# Side-chain changes in a minibinder for a NUDIX protein

The target is a NUDIX domain-containing protein from Alkalicoccobacillus. Its site is a largely nonpolar patch of strands bordered by loops. All structures and outcomes here are computed, not measured.

Target sequence: MSSSFRVRAGAFIIQDDAILLIKYQDESGFHYNLPGGGIHFEESLDEALKRELKEEASVDVIVGGLAFVYEYLPHLNESRYGDCPSLQFIFKCRIMDDQKPELPANPDPYQIGVVWMPLCQLSQIKLYPNLSTHLIIHAKTPKYIPYIKEQDIQ

Starting binder, 87 residues: GEQEIKTLIGELESIVEMMKEKIDLLKNGGKKDRWFAMIALKADIEVLQIYWLGVEDVNTPAAKKVRKQMLEIIKQAQEALADYAKQ

Computed backbone of the complex, before any changes:
């Protein structure tokens, strides 16, 4: 039996006014995502983030506080990320020690890079979900945890 | 400002409504849905507790209404989480 919804964890990692993103290339061109992915059954959000950052960027991370929440609703987004609604919890994270993010030896299909994207360039890229404005604001004023609905980013 | 408070209240009302659905899934859903709802509800309570600071001292009727809704949904979520933990 499939689930009625999924829970995803994402990482908000800032160094020197740049954010860590995963770069993808498919038949339609380049796009970027925050590092992260869906939690597994019996996995916590922290465990999922640590697993995903190792798998996608070859780094160990310390998981900090919750930065914001994103609600994906397929019917409002032409099912771009699939037919299953999801809640994504995005946490501030810090890379352990002096580790440098890099493409893993066995990357997922279409993953071609791990990049530091300057915050000032976020509005110029295809970021999925389209969270560029929220990421820039949170980097400057992290007082509240924005709850971002699909209709708020279209 | 007044517009900022209206926006915040609307966001709070949406979160409360979504939490009702997760509480139902936590009580009545399948094994995976109950796990995911449990994780999400714990995080949602944290979000509401932070948002409380934004409406705590606002005395409009709308703010008073949403504060009551927030307290009630947090209580319901905590009760459902406690019941889930006993299983």
């Amino acid at each position: 039996m499939s689930s009625s919804f999924r829970v995803r964890a994402g990482a908000f990692i800032i160094q020197d006014d740049a954010i860590l993103l995963i770069k993808y290339q498919d038949e339609s061109g380049f796009h970027y995502n925050l590092p992260g992915g869906g939690i597994h059954f019996e996995e916590s959000l922290d465990e999922a983030l640590k697993r995903e950052l190792k798998e996608e960027a070859s780094v160990d991370v310390i998981v900090g506080g919750l930065a914001f929440v994103y609600e994906y609703l397929p019917h409002l987004n032409e099912s771009r990320y699939g037919d299953c609604p999801s809640l994504q919890f995005i946490f501030k994270c810090r890379i352990m020690d002096d580790q440098k993010p890099e493409l893993p030896a066995n990357p997922d299909p279409y993953q071609i890079g791990v990049v530091w994207m300057p915050l000032c360039q976020l509005s110029q890229i295809k970021l999925y979900p389209n969270l560029s404005t929220h990421l820039i604001i949170h980097a400057k004023t992290p007082k509240y945890i924005p709850y971002i609905k699909e209709q708020d980013i279209q | 400002g007044e517009q900022e408070i209206k926006t915040l209240i609307g966001e709070l009302e949406s979160i409360v409504e979504m939490m009702k659905e997760k509480i139902d899934l936590l009580k009545n859903g399948g094994k995976k849905d109950r796990w995911f709802a449990m994780i999400a509800l714990k995080a949602d309570i944290e979000v509401l507790q932070i948002y409380w600071l934004g409406v705590e001292d606002v005395n409009t009727p709308a703010a008073k209404k949403v504060r009551k809704q927030m307290l009630e949904i947090i209580k319901q979520a905590q009760e459902a989480l406690a019941d889930y933990a006993k299983q």

The target's strands supply V7, L87 and F89, and its loops supply F5, I39 to E43, and I145 to K149. Two binder helices face them. Each variant changes the template, the best binder so far, and is compared with it. Changes carry forward only where stated.

## F36Y and Y51F

What if one helix 2 ring gains a hydroxyl and another loses one?

Prediction: The effect is negative. In the template, F36 lies against target S3, F5, R6, V7 and I39, while binder Y51 hydrogen-bonds to the backbone of target I145 and Y147. The variant has no reliable pose, and neither change can be singled out.

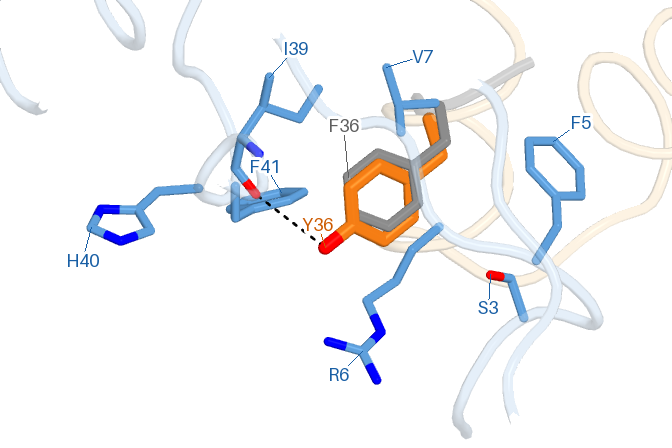
F36Y near target F5, V7 and I39, with the old side chain gray, the new one orange and target residues blue. In every panel, a dashed line is a polar contact in that particular model; the text counts only contacts that most of the models share.

## I39Y

How does tyrosine fare at binder position 39?

Prediction: It has a negative effect. The isoleucine touches target I39 and L45. Tyrosine may be too bulky or polar there, though its placement is uncertain.

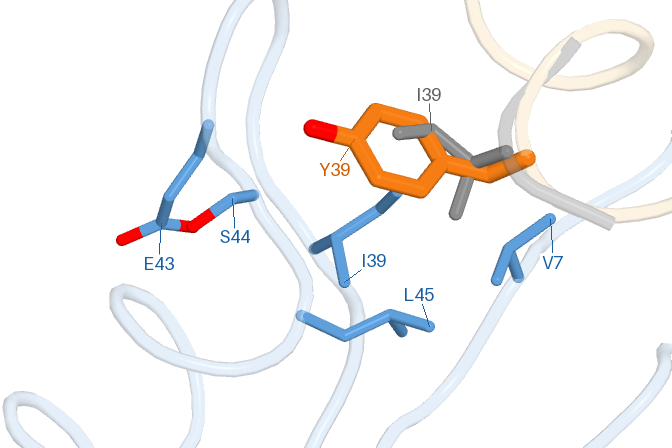
I39Y beside target I39 and L45.

## Y51N

What follows from trading this helix 2 ring for a small amide?

Prediction: The effect is strongly positive, and Y51N joins the template. Asparagine keeps the hydrogen bond to target I145, loses the one to Y147 and adds contact with Y144. On helix 1, L8 now reaches target Y144, while E11 and S14 gain interactions with target Y147. A smaller residue may let this loop settle against both helices.

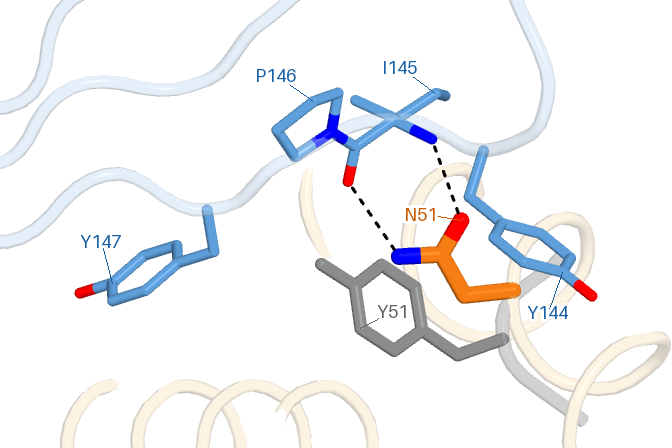
Y51N beside target Y144 to Y147.

## K32N and I39T

How do two small polar residues fare on helix 2?

Prediction: Together they have a strongly negative effect. Binder K32 touches target F41 and hydrogen-bonds to the M1 backbone, while binder I39 meets nonpolar side chains. Either role could suffer, but no dependable pose emerges to show which.

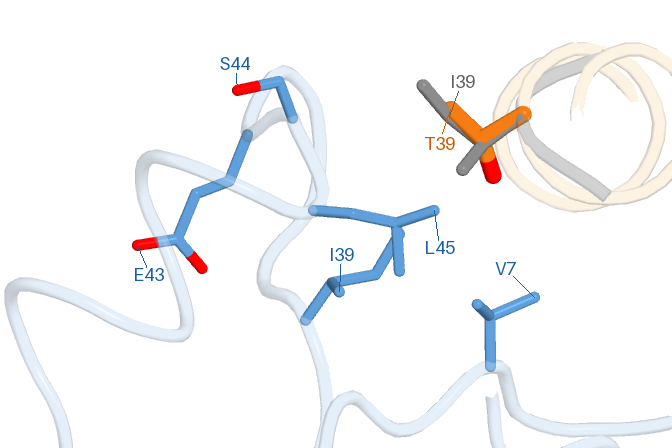
I39T laid onto the template's pose, near target I39 and L45.

## W35F

What does a smaller aromatic ring do here on helix 2?

Prediction: Its effect is negative. Phenylalanine still rests on target F41, E42 and E43, but lacks the ring NH that bonds to the E43 backbone, a likely cause. Binder E11 and S14 also lose interactions with target Y147.

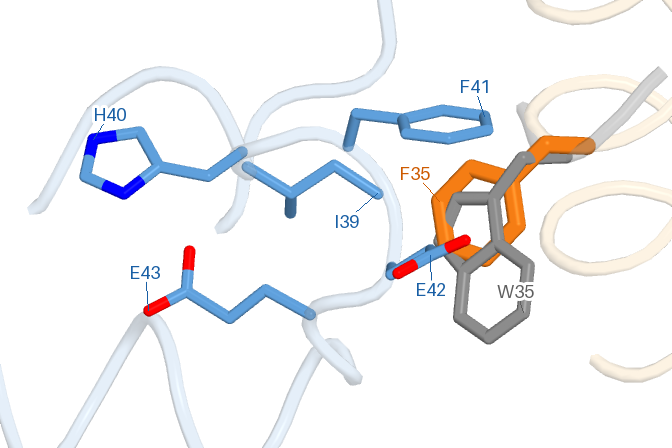
W35F beside target F41, E42 and E43.

## F36I and A37V

What if these neighbors both become branched aliphatic residues?

Prediction: A strongly negative effect follows, with no trustworthy pose. Binder F36 has broad contacts, whereas A37 only grazes target F5. Losing the ring is a plausible cause, but valine could also crowd the interface.

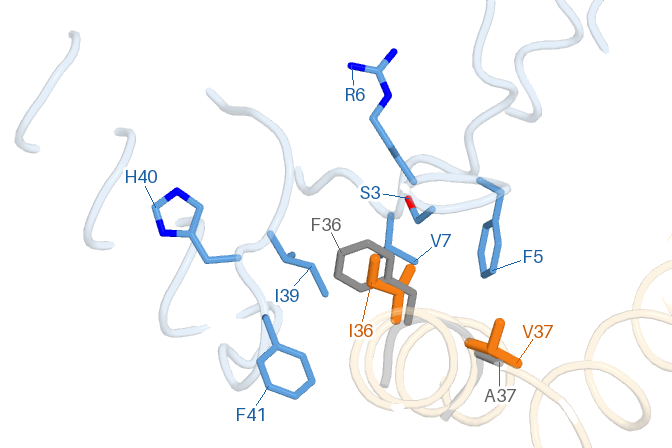
F36I and A37V laid onto the template's pose, near target F5, V7 and I39.

## W35F and A40S

What happens when serine at position 40 accompanies W35F?

Prediction: The effect is strongly negative, and the binder cannot be placed reliably. W35F alone costs less, so serine appears to add harm, perhaps by putting a hydroxyl where alanine meets target F89.

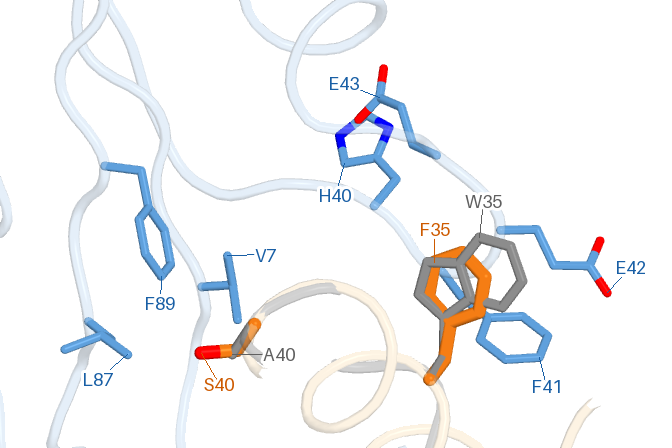
W35F and A40S laid onto the template's pose, near target F41, E43 and F89.

## E11L

How does leucine compare with glutamate on helix 1?

Prediction: The change has a negative effect. Leucine still touches target Y147 but cannot hydrogen-bond to its backbone, which may explain the cost. Binder S14 also loses contact with that tyrosine.

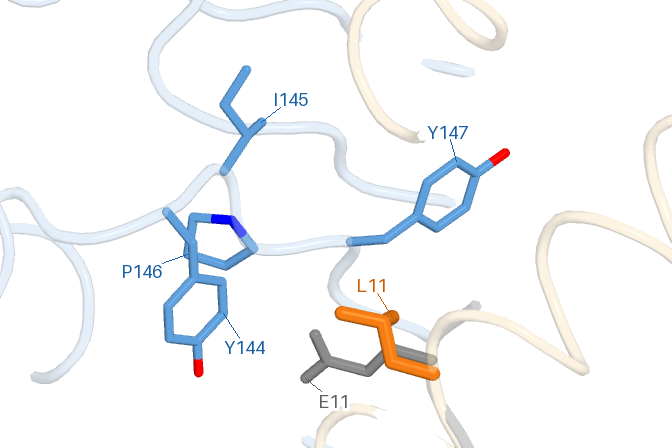
E11L beside target Y144 to Y147.

## F36Y

What does this added hydroxyl do alone?

Prediction: By itself, its effect is negative. Tyrosine touches the same target residues as phenylalanine, while binder K22 shifts from target F5 to L87. The contacts offer no clear explanation, though burying a hydroxyl may be costly.

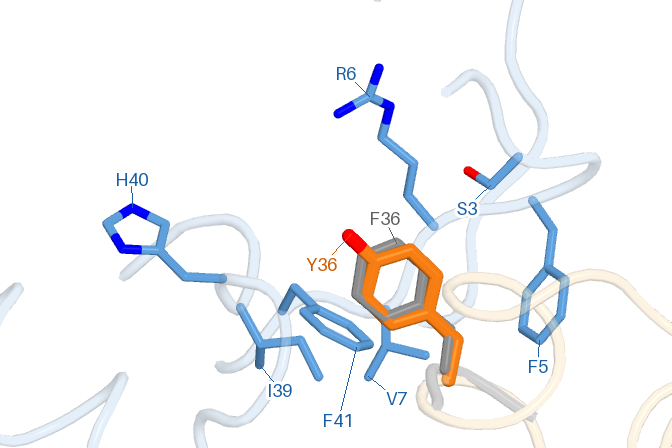
F36Y among target F5, R6, V7 and I39.

## A40W

What comes of replacing this helix 2 methyl with a double ring?

Prediction: The effect is large and negative. Alanine sits against target F89, probably with too little room for tryptophan, and no credible pose results.

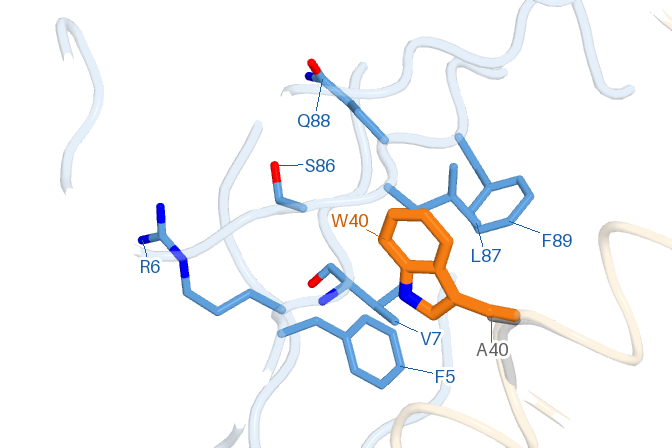
A40W laid onto the template's pose, near target V7, L87 and F89.

## M18K and A37H

What if each helix receives a more polar residue?

Prediction: The pair has a negative effect. Binder M18 lies on target L87 and Y147, and A37 brushes target F5. The variant adopts a different pose, where neither new residue keeps steady contact. Charge may suit the M18 patch poorly, but the changes are not separated.

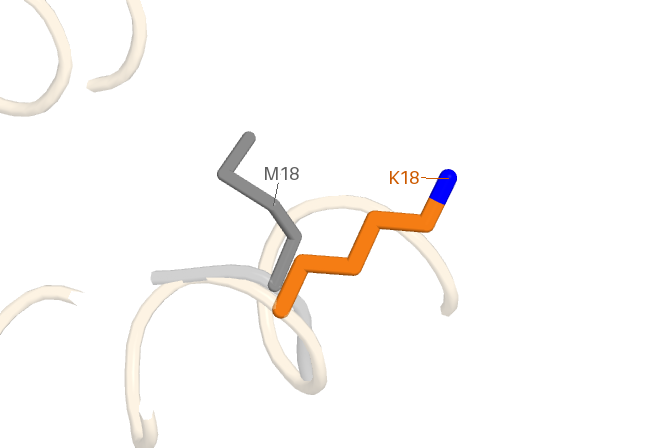
M18K, with the old binder laid onto the new pose and no target residue near enough to draw.

## K31F

How does phenylalanine fare opposite target F41?

Prediction: Its effect is strongly negative. Lysine on helix 2 leans on that ring, whereas the variant's placement is unresolved. The contacts do not explain so large a cost.

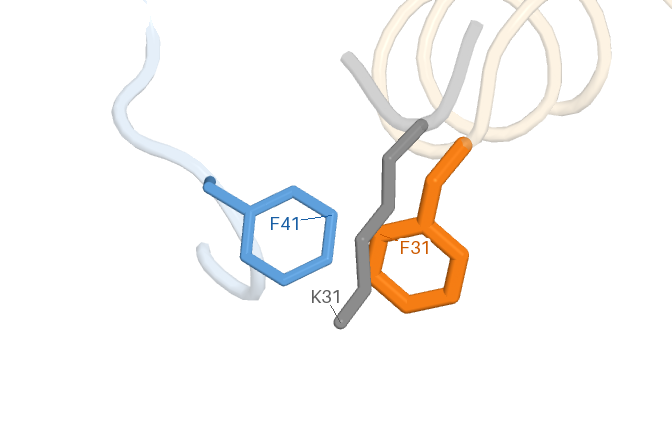
K31F beside target F41.

## A40L

What does a medium-sized nonpolar residue do at position 40?

Prediction: Leucine has a strongly negative effect, leaving no reliable pose. Its chemistry should suit target F89, which alanine touches, so size is the likelier problem.

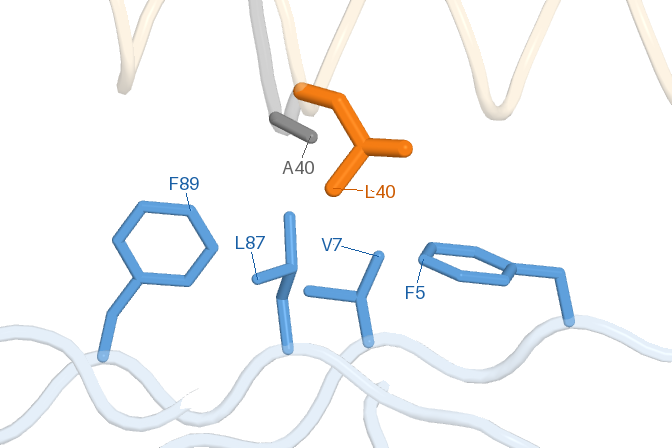
A40L near target F5, V7, L87 and F89.

## E11F and W35N

What if helix 1 gains a ring while helix 2 loses one?

Prediction: The combined effect is strongly negative, and the pose is uncertain. Phenylalanine cannot supply the hydrogen bond to target Y147, and asparagine offers less surface to target F41 through E43. Either loss may contribute.

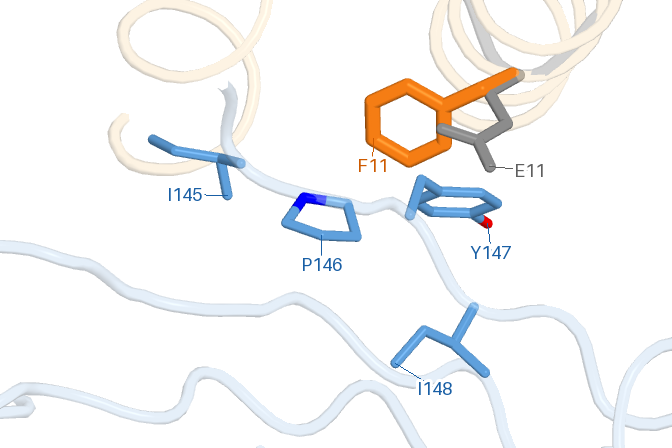
E11F laid onto the template's pose, near target I145 to I148.

## F36Q

How does a flexible amide compare with the ring at position 36?

Prediction: A large negative effect results, without a dependable pose. Glutamine probably cannot match phenylalanine's nonpolar fit against target F5, V7 and I39.

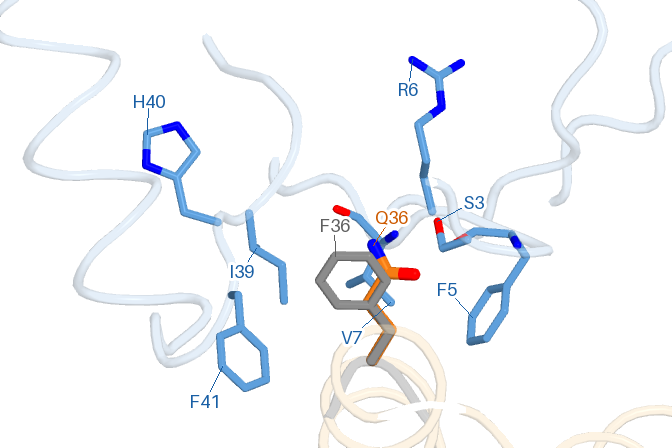
F36Q laid onto the template's pose, near target F5, V7 and I39.

## K22L

What follows from removing this charge on helix 1?

Prediction: The effect is strongly positive, so K22L enters the template. Lysine touches target F5, and leucine touches both F5 and L87. An uncharged side chain presumably suits this oily patch better. Binder S14, D44 and E46 also gain contacts with target K149, F89 and L66, respectively.

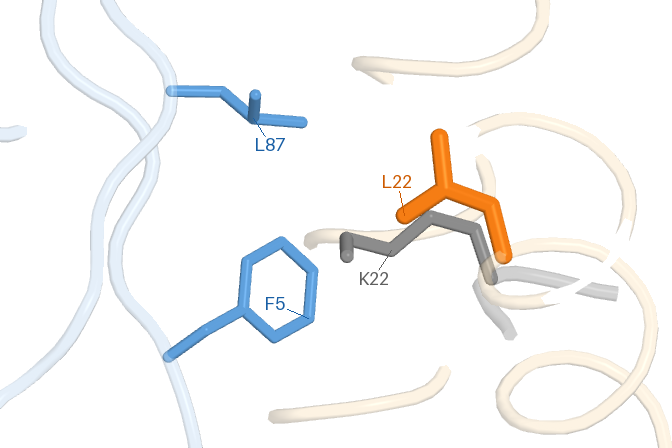
K22L beside target F5 and L87.

## E11Q and A40S

What do two changes that nearly preserve size do?

Prediction: Their joint effect is negative. Glutamine retains the contact and hydrogen bond with target Y147, and serine still touches target F89, so contacts do not explain it. The lost charge or a buried hydroxyl could be responsible.

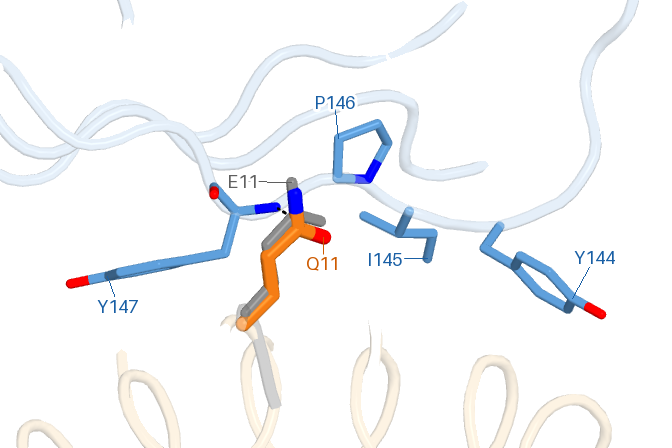
E11Q beside target Y144 to Y147.

## D44L and G54Y

What if helix 2 gains both a leucine and a tyrosine?

Prediction: The effect is positive, and both changes are kept. Leucine adds target V69 to aspartate's contact with F89. Tyrosine reaches target K143 and Y144, where glycine has no lasting contact. Elsewhere, some contacts appear, such as binder A40 with target F5, and others lapse, such as binder L22 with target L87. Wider nonpolar coverage may help, but neither change earns the credit alone.

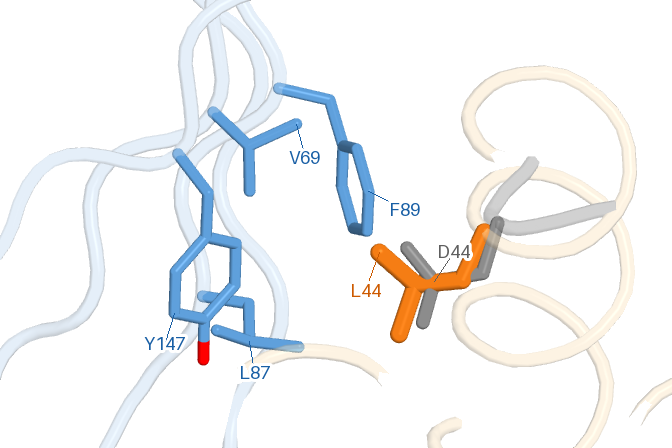
D44L near target V69, L87 and F89.

## What this target wants from a binder

The best design overall carries K22L, D44L, Y51N and G54Y. Relative to the start, their predicted effect is strongly positive, and the interface is modelled with confidence.

Final sequence: GEQEIKTLIGELESIVEMMKELIDLLKNGGKKDRWFAMIALKALIEVLQINWLYVEDVNTPAAKKVRKQMLEIIKQAQEALADYAKQ

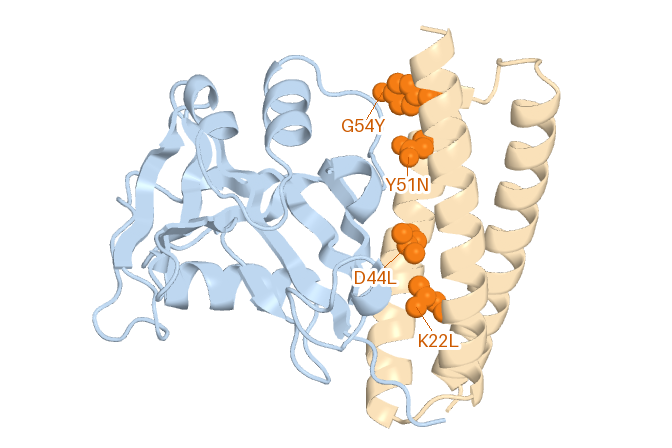
The final complex, with the target pale blue, the binder pale orange and side chains that differ from the start as orange spheres.

The predictions favor a nonpolar center on binder helix 2: phenylalanine at 36, isoleucine at 39 and a small alanine at 40 against target F89. On helix 1, they favor leucine at 22 near target F5, and M18 stays against target L87. Binder L44 and Y54 are favored as a pair.

Around that center, the predictions favor side chains that hydrogen-bond to the target's loop backbones: binder W35 to target E43, binder E11 to target Y147, and a compact binder N51 to target I145.

They disfavor bulk at binder position 40, and probably a hydroxyl there too. Other changes to avoid are polar groups at 36, tyrosine at 39, phenylalanine in place of K31, and removal of the hydrogen-bonding groups at 11 and 35.